Scientist: The target is a DUF2769 domain-containing protein from Methanobacterium, possibly a single domain of it: MGKVDLNRENINKCLCATCPVQVDSKCSKDKLELLNQKLEKEGDVRDIFKDEELPLVYCAFGVAECGDLSSTELCKCTQCPVWLENNLANNEPIEYFCVEGVPK

The starting binder is a nanobody, numbered sequentially rather than by an antibody scheme: EVQLVESGGGLVQPGGSLRLSCTASGMISENNAMGWYRQAPGNQRELAATINSQDFPRYADSVKGRFTISRDKNTVYLQMNSLKPEDTAVYYCHLEEYEGRFDYAEYWGQGTQVTVSS

A model of the two together, with the target as the first chain:
Amino acid sequence: MGKVDLNRENINKCLCATCPVQVDSKCSKDKLELLNQKLEKEGDVRDIFKDEELPLVYCAFGVAECGDLSSTELCKCTQCPVWLENNLANNEPIEYFCVEGVPK
Amino acid sequence: EVQLVESGGGLVQPGGSLRLSCTASGMISENNAMGWYRQAPGNQRELAATINSQDFPRYADSVKGRFTISRDKNTVYLQMNSLKPEDTAVYYCHLEEYEGRFDYAEYWGQGTQVTVSS
């Protein structure tokens, strides 16, 4: 298991949707719209979504599928409640999880 | 209601130093970041430095090594050393608070002028 759980709590806490790396990505915006629609279903997130359908919580599952991210923009991972609550400061990578992958 | 009270701006010669401070009054969430943005005439407002609630700092490349951000609870400080004329700008205190992607709020100070002139 990774250091971060993929669950509804972390989906609601994650700041990726407003992150400068992601905010101008059409790919990410489209996935976010679908995510919000499907989250109205009951059940475990892992039963509702495949990882490639998720435009957030990359610290839990890995690198984004979207190819139109603005990776030179300032990342908000170190300001994110998920980052803070899971003590990711001493890991590698420590930020830009959507580009660099899960913290180890 | 959160209010930001800034101080410390002014006129300084190149190579000089200034220290900005900003205190957030009111209730703020535990998950927050404070920092400083700056805007020179004719330019877009840009990040100078931020610091999160665990004291993890972030700096713009243009100020790295010269500026130091620090924090004592709801007061943020920006120590600006080796100032250059290109650092001349209005510096705005900034607070972001969040419990997640639906509970985001941000606040700005009124700005304080920093002028670096020989």

How does it sit?

Colleague: Every structure and binding effect here is computed, not measured. In CDR1, Asn31 rests on target Pro81 and Leu84, and Ala33 on target Gln79. In CDR2, Asn52 and Gln54 hydrogen-bond to the target's backbone, Phe56 covers a hydrophobic patch, and Arg58 pairs with target Glu95. In CDR3, Glu96 pairs with target Lys76, Tyr98 lies against target Gln79, and Arg101 reaches the target's helix around Asn12. Framework Leu47 meets target Leu74.

Scientist: Take N31Y with Y104Q. Asn31 touches target Pro81 and Leu84, while Tyr104 only grazes target Lys76.

Colleague: Predicted affinity increases, and this variant becomes the running best. Tyr31 keeps both contacts and hydrogen-bonds to target Glu85, while Gln104 meets target Leu15 and bonds to Thr18. Tyrosine's ring and hydroxyl plausibly suit a hydrophobic spot with an acidic edge, though either edit could be responsible.

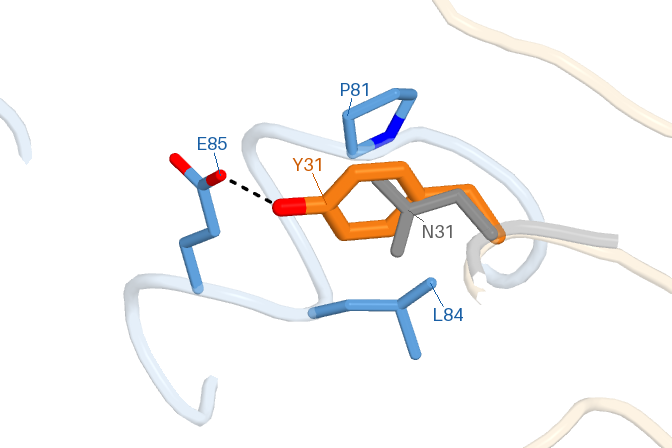
N31Y beside target Pro81, Leu84 and Glu85, with the old side chain gray, the new one orange and target residues blue. Only one of the repeated predictions is pictured each time, with dashes for its possible hydrogen bonds; the text goes by what most predictions agree on, which may be fewer bonds.

Scientist: What about A33V and G100Y? Ala33 sits on target Gln79, and Gly100 brushes target Asn12, Lys13 and Leu15.

Colleague: Predicted affinity is essentially unchanged, so neither is kept. Val33 makes alanine's contact, and Tyr100 leans on target Asn12 without forming a hydrogen bond. The extra bulk seems to add little.

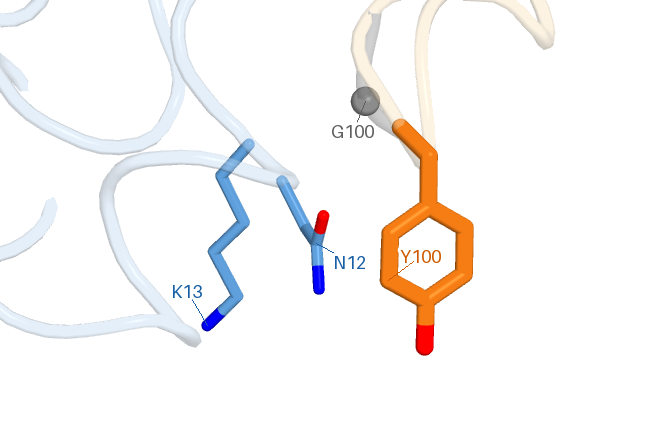
G100Y with target Asn12 and Lys13.

Scientist: And N32H with Y98G? Asn32 has no lasting contact, but Tyr98 touches target Leu15, Gln79 and Pro81 and hydrogen-bonds to Gln79.

Colleague: It comes out ahead in the prediction, and both edits join the running best. His32 only skims target Gln79 and Leu84, Gly98 hardly reaches Pro81, and Gln104 loses its bond to target Thr18. The contacts don't explain the gain. Glycine might let CDR3 bend more comfortably, but that is conjecture.

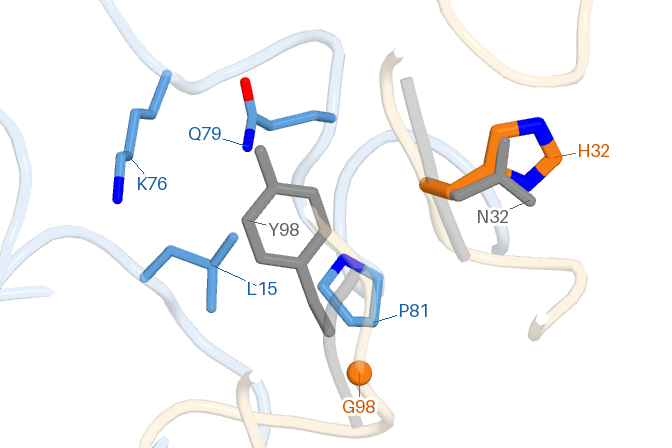
Y98G and N32H with target Leu15, Lys76, Gln79 and Pro81.

Scientist: Now S53L and R58L. Ser53 grazes target Leu84, and Arg58 forms the salt bridge with target Glu95.

Colleague: Predicted affinity is lower. Leu53 still only grazes, and Leu58 settles against target Leu74, Lys76 and Gln79. Despite some new contacts nearby, Tyr31 loses its hold. Hydrophobic packing probably substitutes poorly for the charge pair.

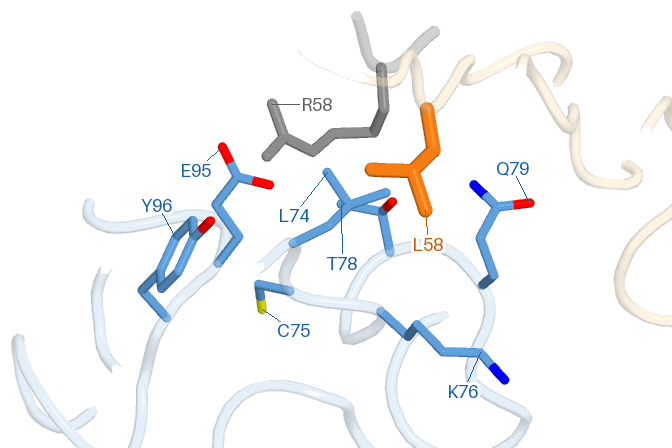
R58L with target Leu74, Lys76, Gln79 and Glu95.

Scientist: How do Y31K and F102G fare? Tyr31 spans target Pro81, Leu84 and Glu85, while Phe102 lightly touches target Asn12 and Asn36.

Colleague: They fall far behind in the prediction. Lys31 keeps those neighbors and makes a salt bridge with Glu85, and Gly102 still skims Asn12. The contacts hardly account for so large a drop, though losing two aromatic rings might.

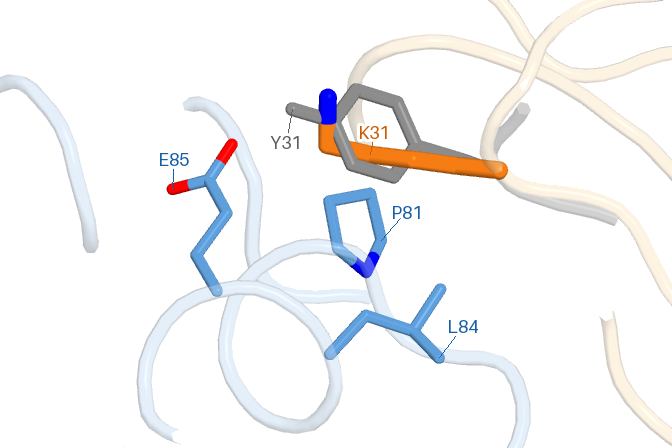
Y31K with target Pro81, Leu84 and Glu85.

Scientist: Consider E30F and R58D. Glu30 brushes target Leu84, and Arg58 pairs with target Glu95.

Colleague: Predicted affinity decreases sharply. Phe30 finds no stable partner, and Asp58 puts a negative charge beside Glu95. Binder Gln54 and Glu96 also lose hydrogen bonds. Turning attraction into repulsion is the likeliest cause.

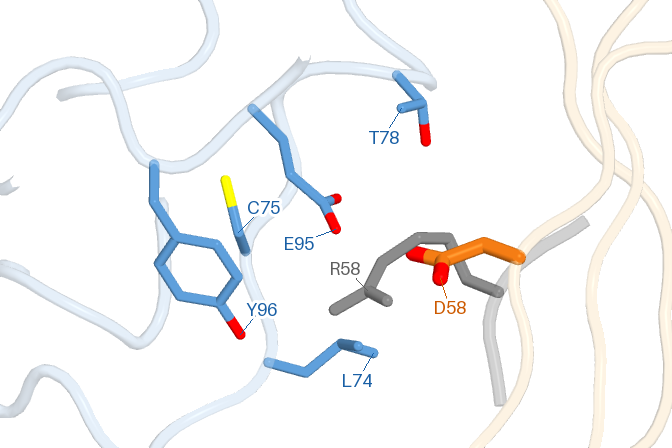
R58D with target Leu74, Cys75 and Glu95.

Scientist: What of H32W with G100D? His32 skims target Gln79 and Leu84, and Gly100 skims target Asn12, Lys13, Leu15 and Pro81.

Colleague: The prediction is about level, and the running best stands. Trp32 remains peripheral. Asp100 touches target Lys13 without a salt bridge, and Arg101 trades some contacts for another, so gains and losses may cancel.

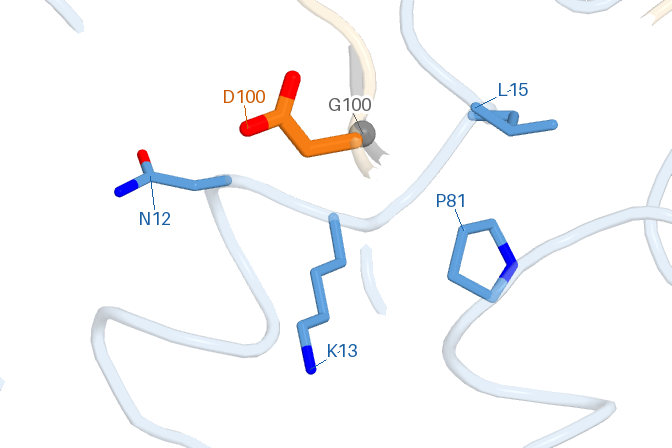
G100D with target Asn12, Lys13, Leu15 and Pro81.

Scientist: Suppose G100Y is paired with D103N. Gly100 has those same faint contacts, and Asp103 has none that persist.

Colleague: Predicted affinity is higher, giving a new running best. Tyr100 lies along target Glu9, Asn12 and Lys13 and hydrogen-bonds to Glu9. Binder Glu99 gains a salt bridge with Lys13, though it also nears Glu9, and Arg101 gives up target Asn36 and Leu56. Asn103 stays off the target. G100Y appeared earlier in a variant with no gain, so its value may depend on the surrounding edits.

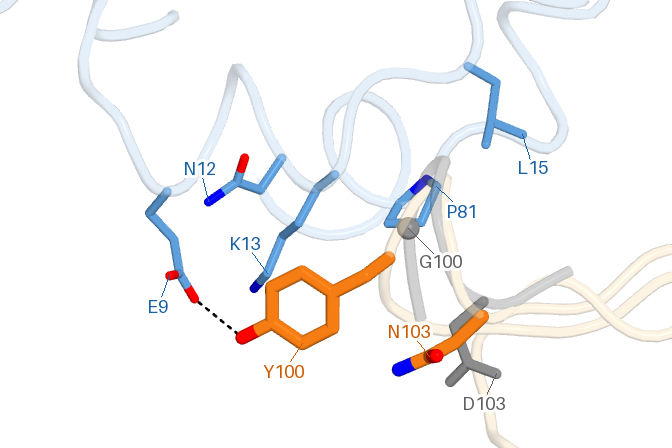
G100Y and D103N with target Glu9, Asn12 and Lys13.

Scientist: Then F56D and F102Y? Phe56 covers target Thr78, Trp83 and Ile94, and Phe102 now rests on target Asn12.

Colleague: Predicted affinity is far lower, and no reliable placement emerges. I suspect the aspartate, since a small charged group is a poor match for a hydrophobic patch, while F102Y merely adds a hydroxyl.

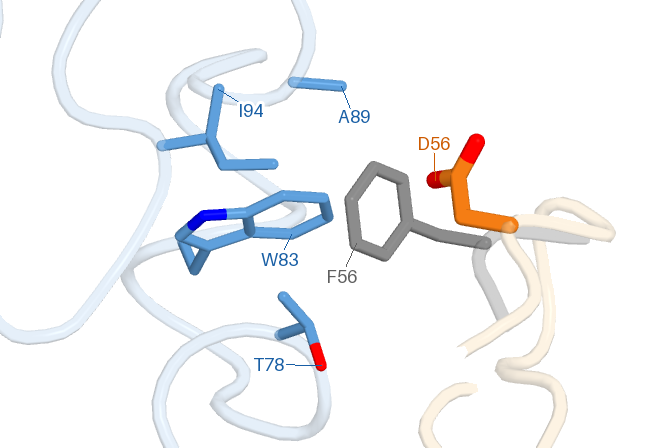
F56D with target Thr78, Trp83 and Ile94.

Scientist: How about N52I and Y100F? Asn52 hydrogen-bonds to the backbone of target Thr78, and Tyr100 to target Glu9.

Colleague: This variant lands far behind in the prediction, with its docking uncertain. Neither new side chain can form a hydrogen bond, which may explain it, but their shares can't be separated.

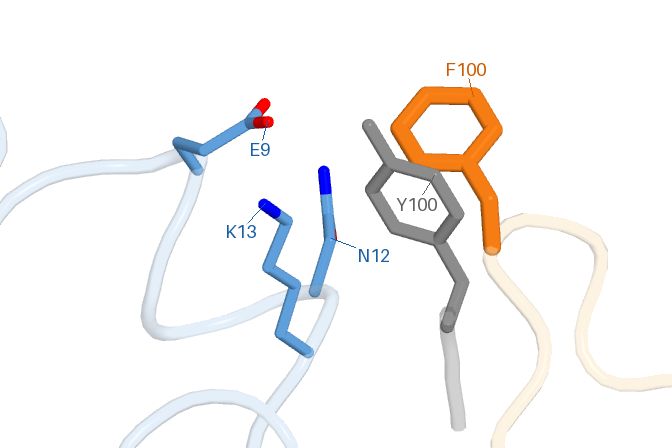
Y100F laid onto the earlier design's pose, with target Glu9, Asn12 and Lys13.

Scientist: Take R58Y with E96D. Arg58 pairs with target Glu95, while Glu96 pairs with target Lys76 and hydrogen-bonds to Gln79.

Colleague: There is a large decrease in predicted affinity, and the binding mode is unresolved. Tyrosine lacks arginine's charge, and aspartate has less reach than glutamate, so both salt bridges may suffer.

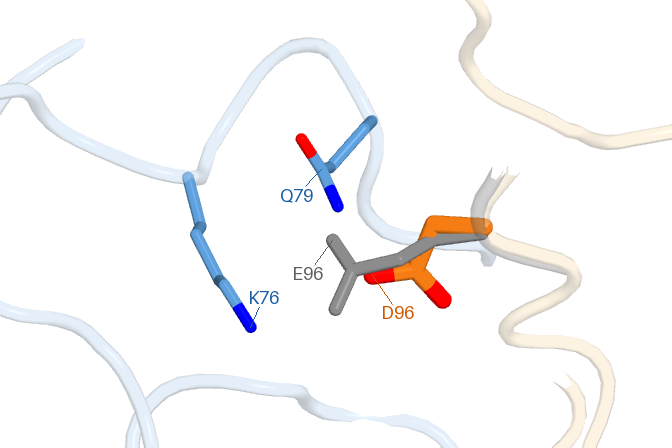
E96D laid onto the earlier design's pose, with target Lys76 and Gln79.

Scientist: And E96Y with F102H? Glu96 holds target Lys76 and Gln79, and Phe102 touches target Asn12.

Colleague: Again predicted affinity is much lower. His102 keeps its contact, but binder Tyr96 rests on target Leu15 with neither polar link, and Tyr31 loses its grip. The missing acid probably matters most.

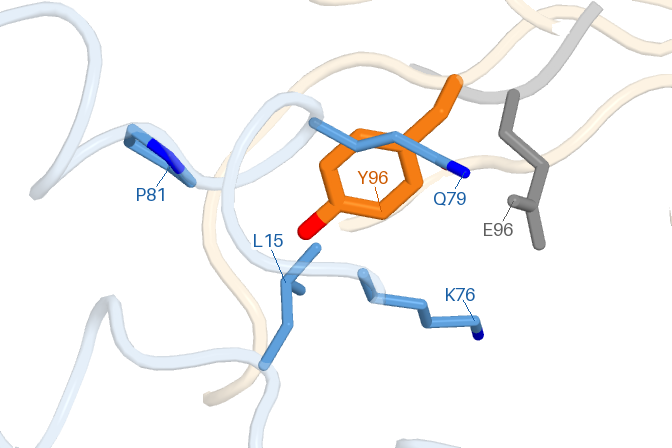
E96Y with target Leu15, Lys76 and Gln79.

Scientist: What happens with N52S and E96W? Asn52 bonds to target Thr78, and Glu96 to target Lys76 and Gln79.

Colleague: Predicted affinity decreases steeply. Ser52 touches target Gln79, and Trp96 touches Leu15 and Gln79, but the original polar links are gone, as is Gln54's backbone bond. Added surface apparently cannot replace them.

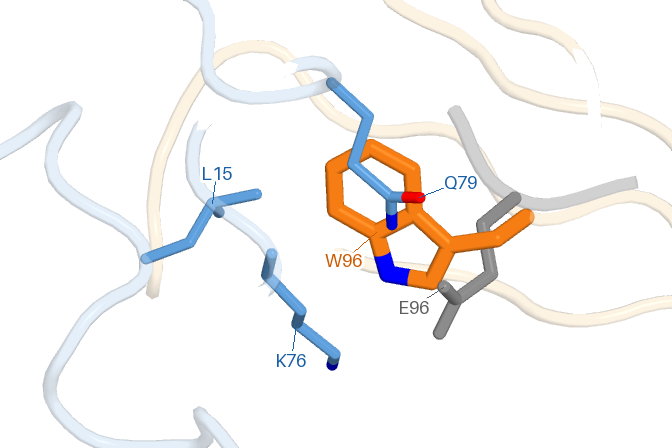
E96W with target Leu15, Lys76 and Gln79.

Scientist: Now F56I and Y100E. Phe56 lies on target Thr78, Trp83 and Ile94, and Tyr100 on target Glu9, Asn12 and Lys13.

Colleague: The pair comes out behind in the prediction. Ile56 only brushes target Thr78, Trp83 and Ala89, and Glu100 retains just Asn12. Isoleucine is hydrophobic but seems too small to fill the patch, and glutamate is an unlikely partner for target Glu9.

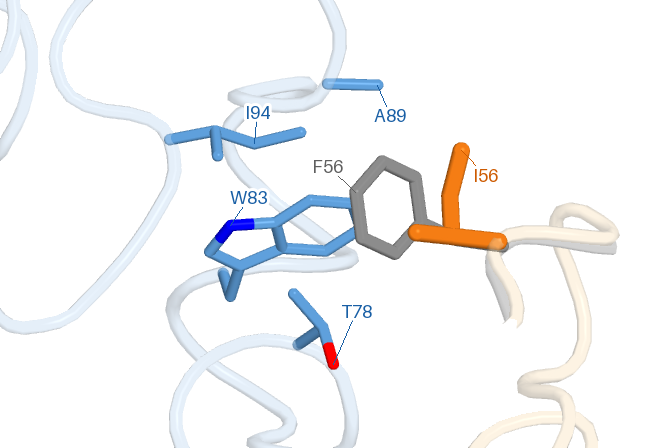
F56I with target Thr78, Trp83, Ala89 and Ile94.

Scientist: What about Y31F and R58S? Tyr31 hydrogen-bonds to target Glu85, and Arg58 pairs with target Glu95.

Colleague: Predicted affinity is far lower, with no trustworthy arrangement to inspect. Each edit removes a group that engages a target glutamate, so either could contribute.

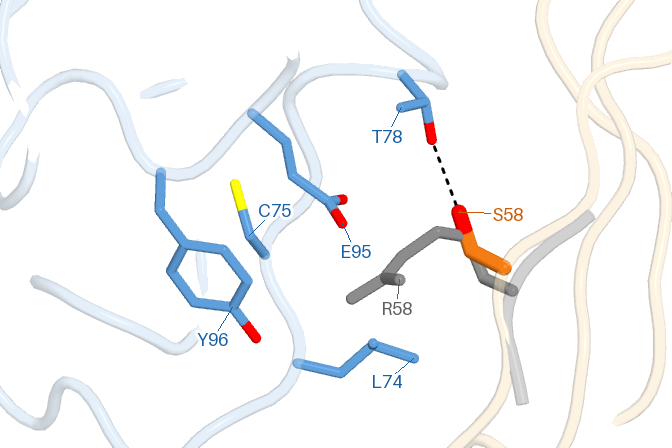
R58S laid onto the earlier design's pose, with target Leu74, Cys75 and Glu95.

Scientist: Consider A33F with N52H. Ala33 touches target Gln79, and Asn52 bonds to the backbone of target Thr78.

Colleague: That puts it far behind in the prediction. Phe33 still meets Gln79, but His52 only grazes Thr78 and Gln79, and binder Gln54 and Glu96 lose hydrogen bonds. The rings may crowd a site where asparagine fits closely.

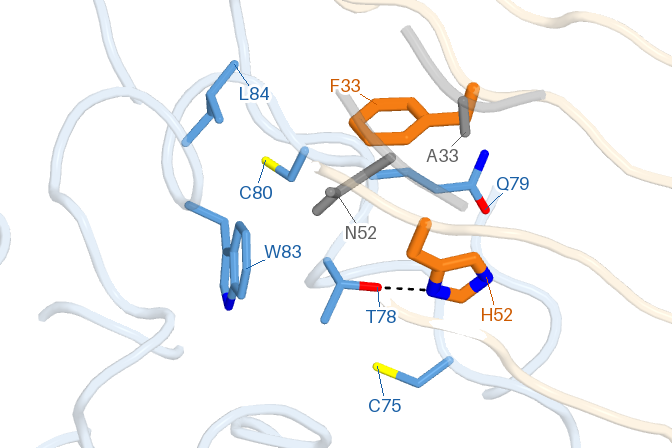
N52H and A33F with target Thr78, Gln79, Trp83 and Leu84.

Scientist: And Y31L with Y100G? Tyr31 sits on target Pro81, Leu84 and Glu85, and Tyr100 on target Glu9, Asn12 and Lys13.

Colleague: Predicted affinity decreases. Leu31 makes no lasting contact, Gly100 only faint ones, and Glu99 loses its salt bridge with target Lys13. That bridge arrived alongside Tyr100, suggesting the ring helps position the loop.

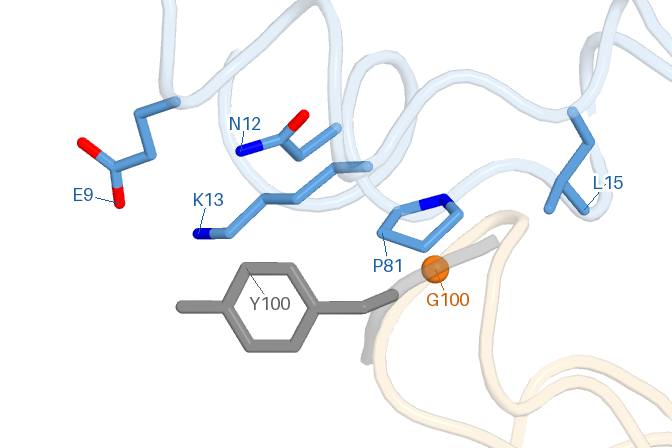
Y100G with target Glu9, Asn12 and Lys13.

Scientist: How do E99Q and Y100T compare? Glu99 pairs with target Lys13 but sits near target Glu9 and Glu85, and Tyr100 bonds to Glu9.

Colleague: They come out behind in the prediction. Gln99 and Thr100 both just skim the target, although hydrogen bonds appear elsewhere. Relieving the repulsion seems not to repay the lost salt bridge and ring.

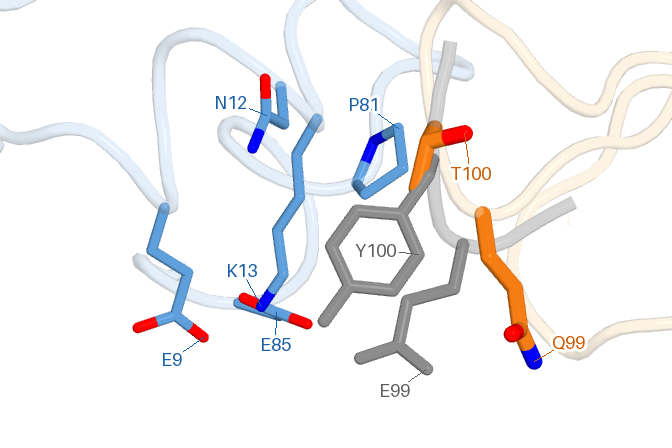
Y100T and E99Q with target Glu9, Asn12, Lys13 and Glu85.

Scientist: Which design is best overall?

Colleague: The one carrying N31Y, N32H, Y98G, G100Y, D103N and Y104Q: EVQLVESGGGLVQPGGSLRLSCTASGMISEYHAMGWYRQAPGNQRELAATINSQDFPRYADSVKGRFTISRDKNTVYLQMNSLKPEDTAVYYCHLEEGEYRFNQAEYWGQGTQVTVSS

Its predicted affinity is far higher than the starting design's, with moderate confidence in the modelled interface.

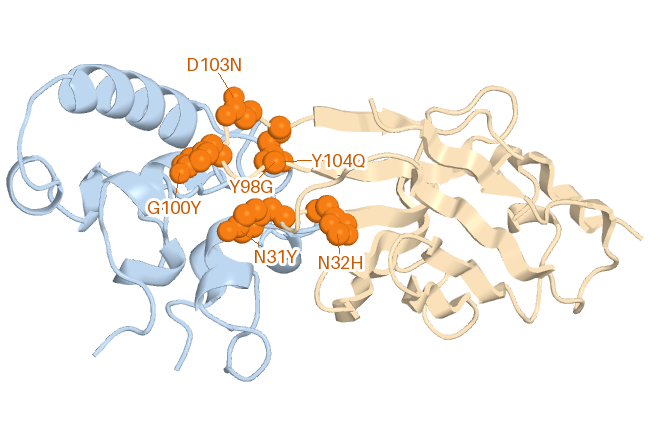
The final complex, target pale blue and binder pale orange, with side chains that differ from the start as orange spheres.

Scientist: So what does this target want from a binder?

Colleague: Edits always came in pairs, so individual roles are inferred. The predictions favor a positive Arg58 facing target Glu95, a negative Glu96 reaching target Lys76, and Asn52 bonding to the target's backbone at Thr78. They favor a broad hydrophobic ring, Phe56, over target Trp83 and Ile94, and tyrosines at binder positions 31 and 100, each offering a ring for packing and a hydroxyl for a target glutamate. Glu99 adds a link to target Lys13. Gln54 and Arg101 bond to the target's backbone, but are never varied.

They disfavor an acid at binder position 56 or 58, trading the salt bridges for bulk, replacing Asn52, and shrinking the contacting rings. More contact is not automatically better, though: the best design has glycine at 98, where a well-connected tyrosine starts out.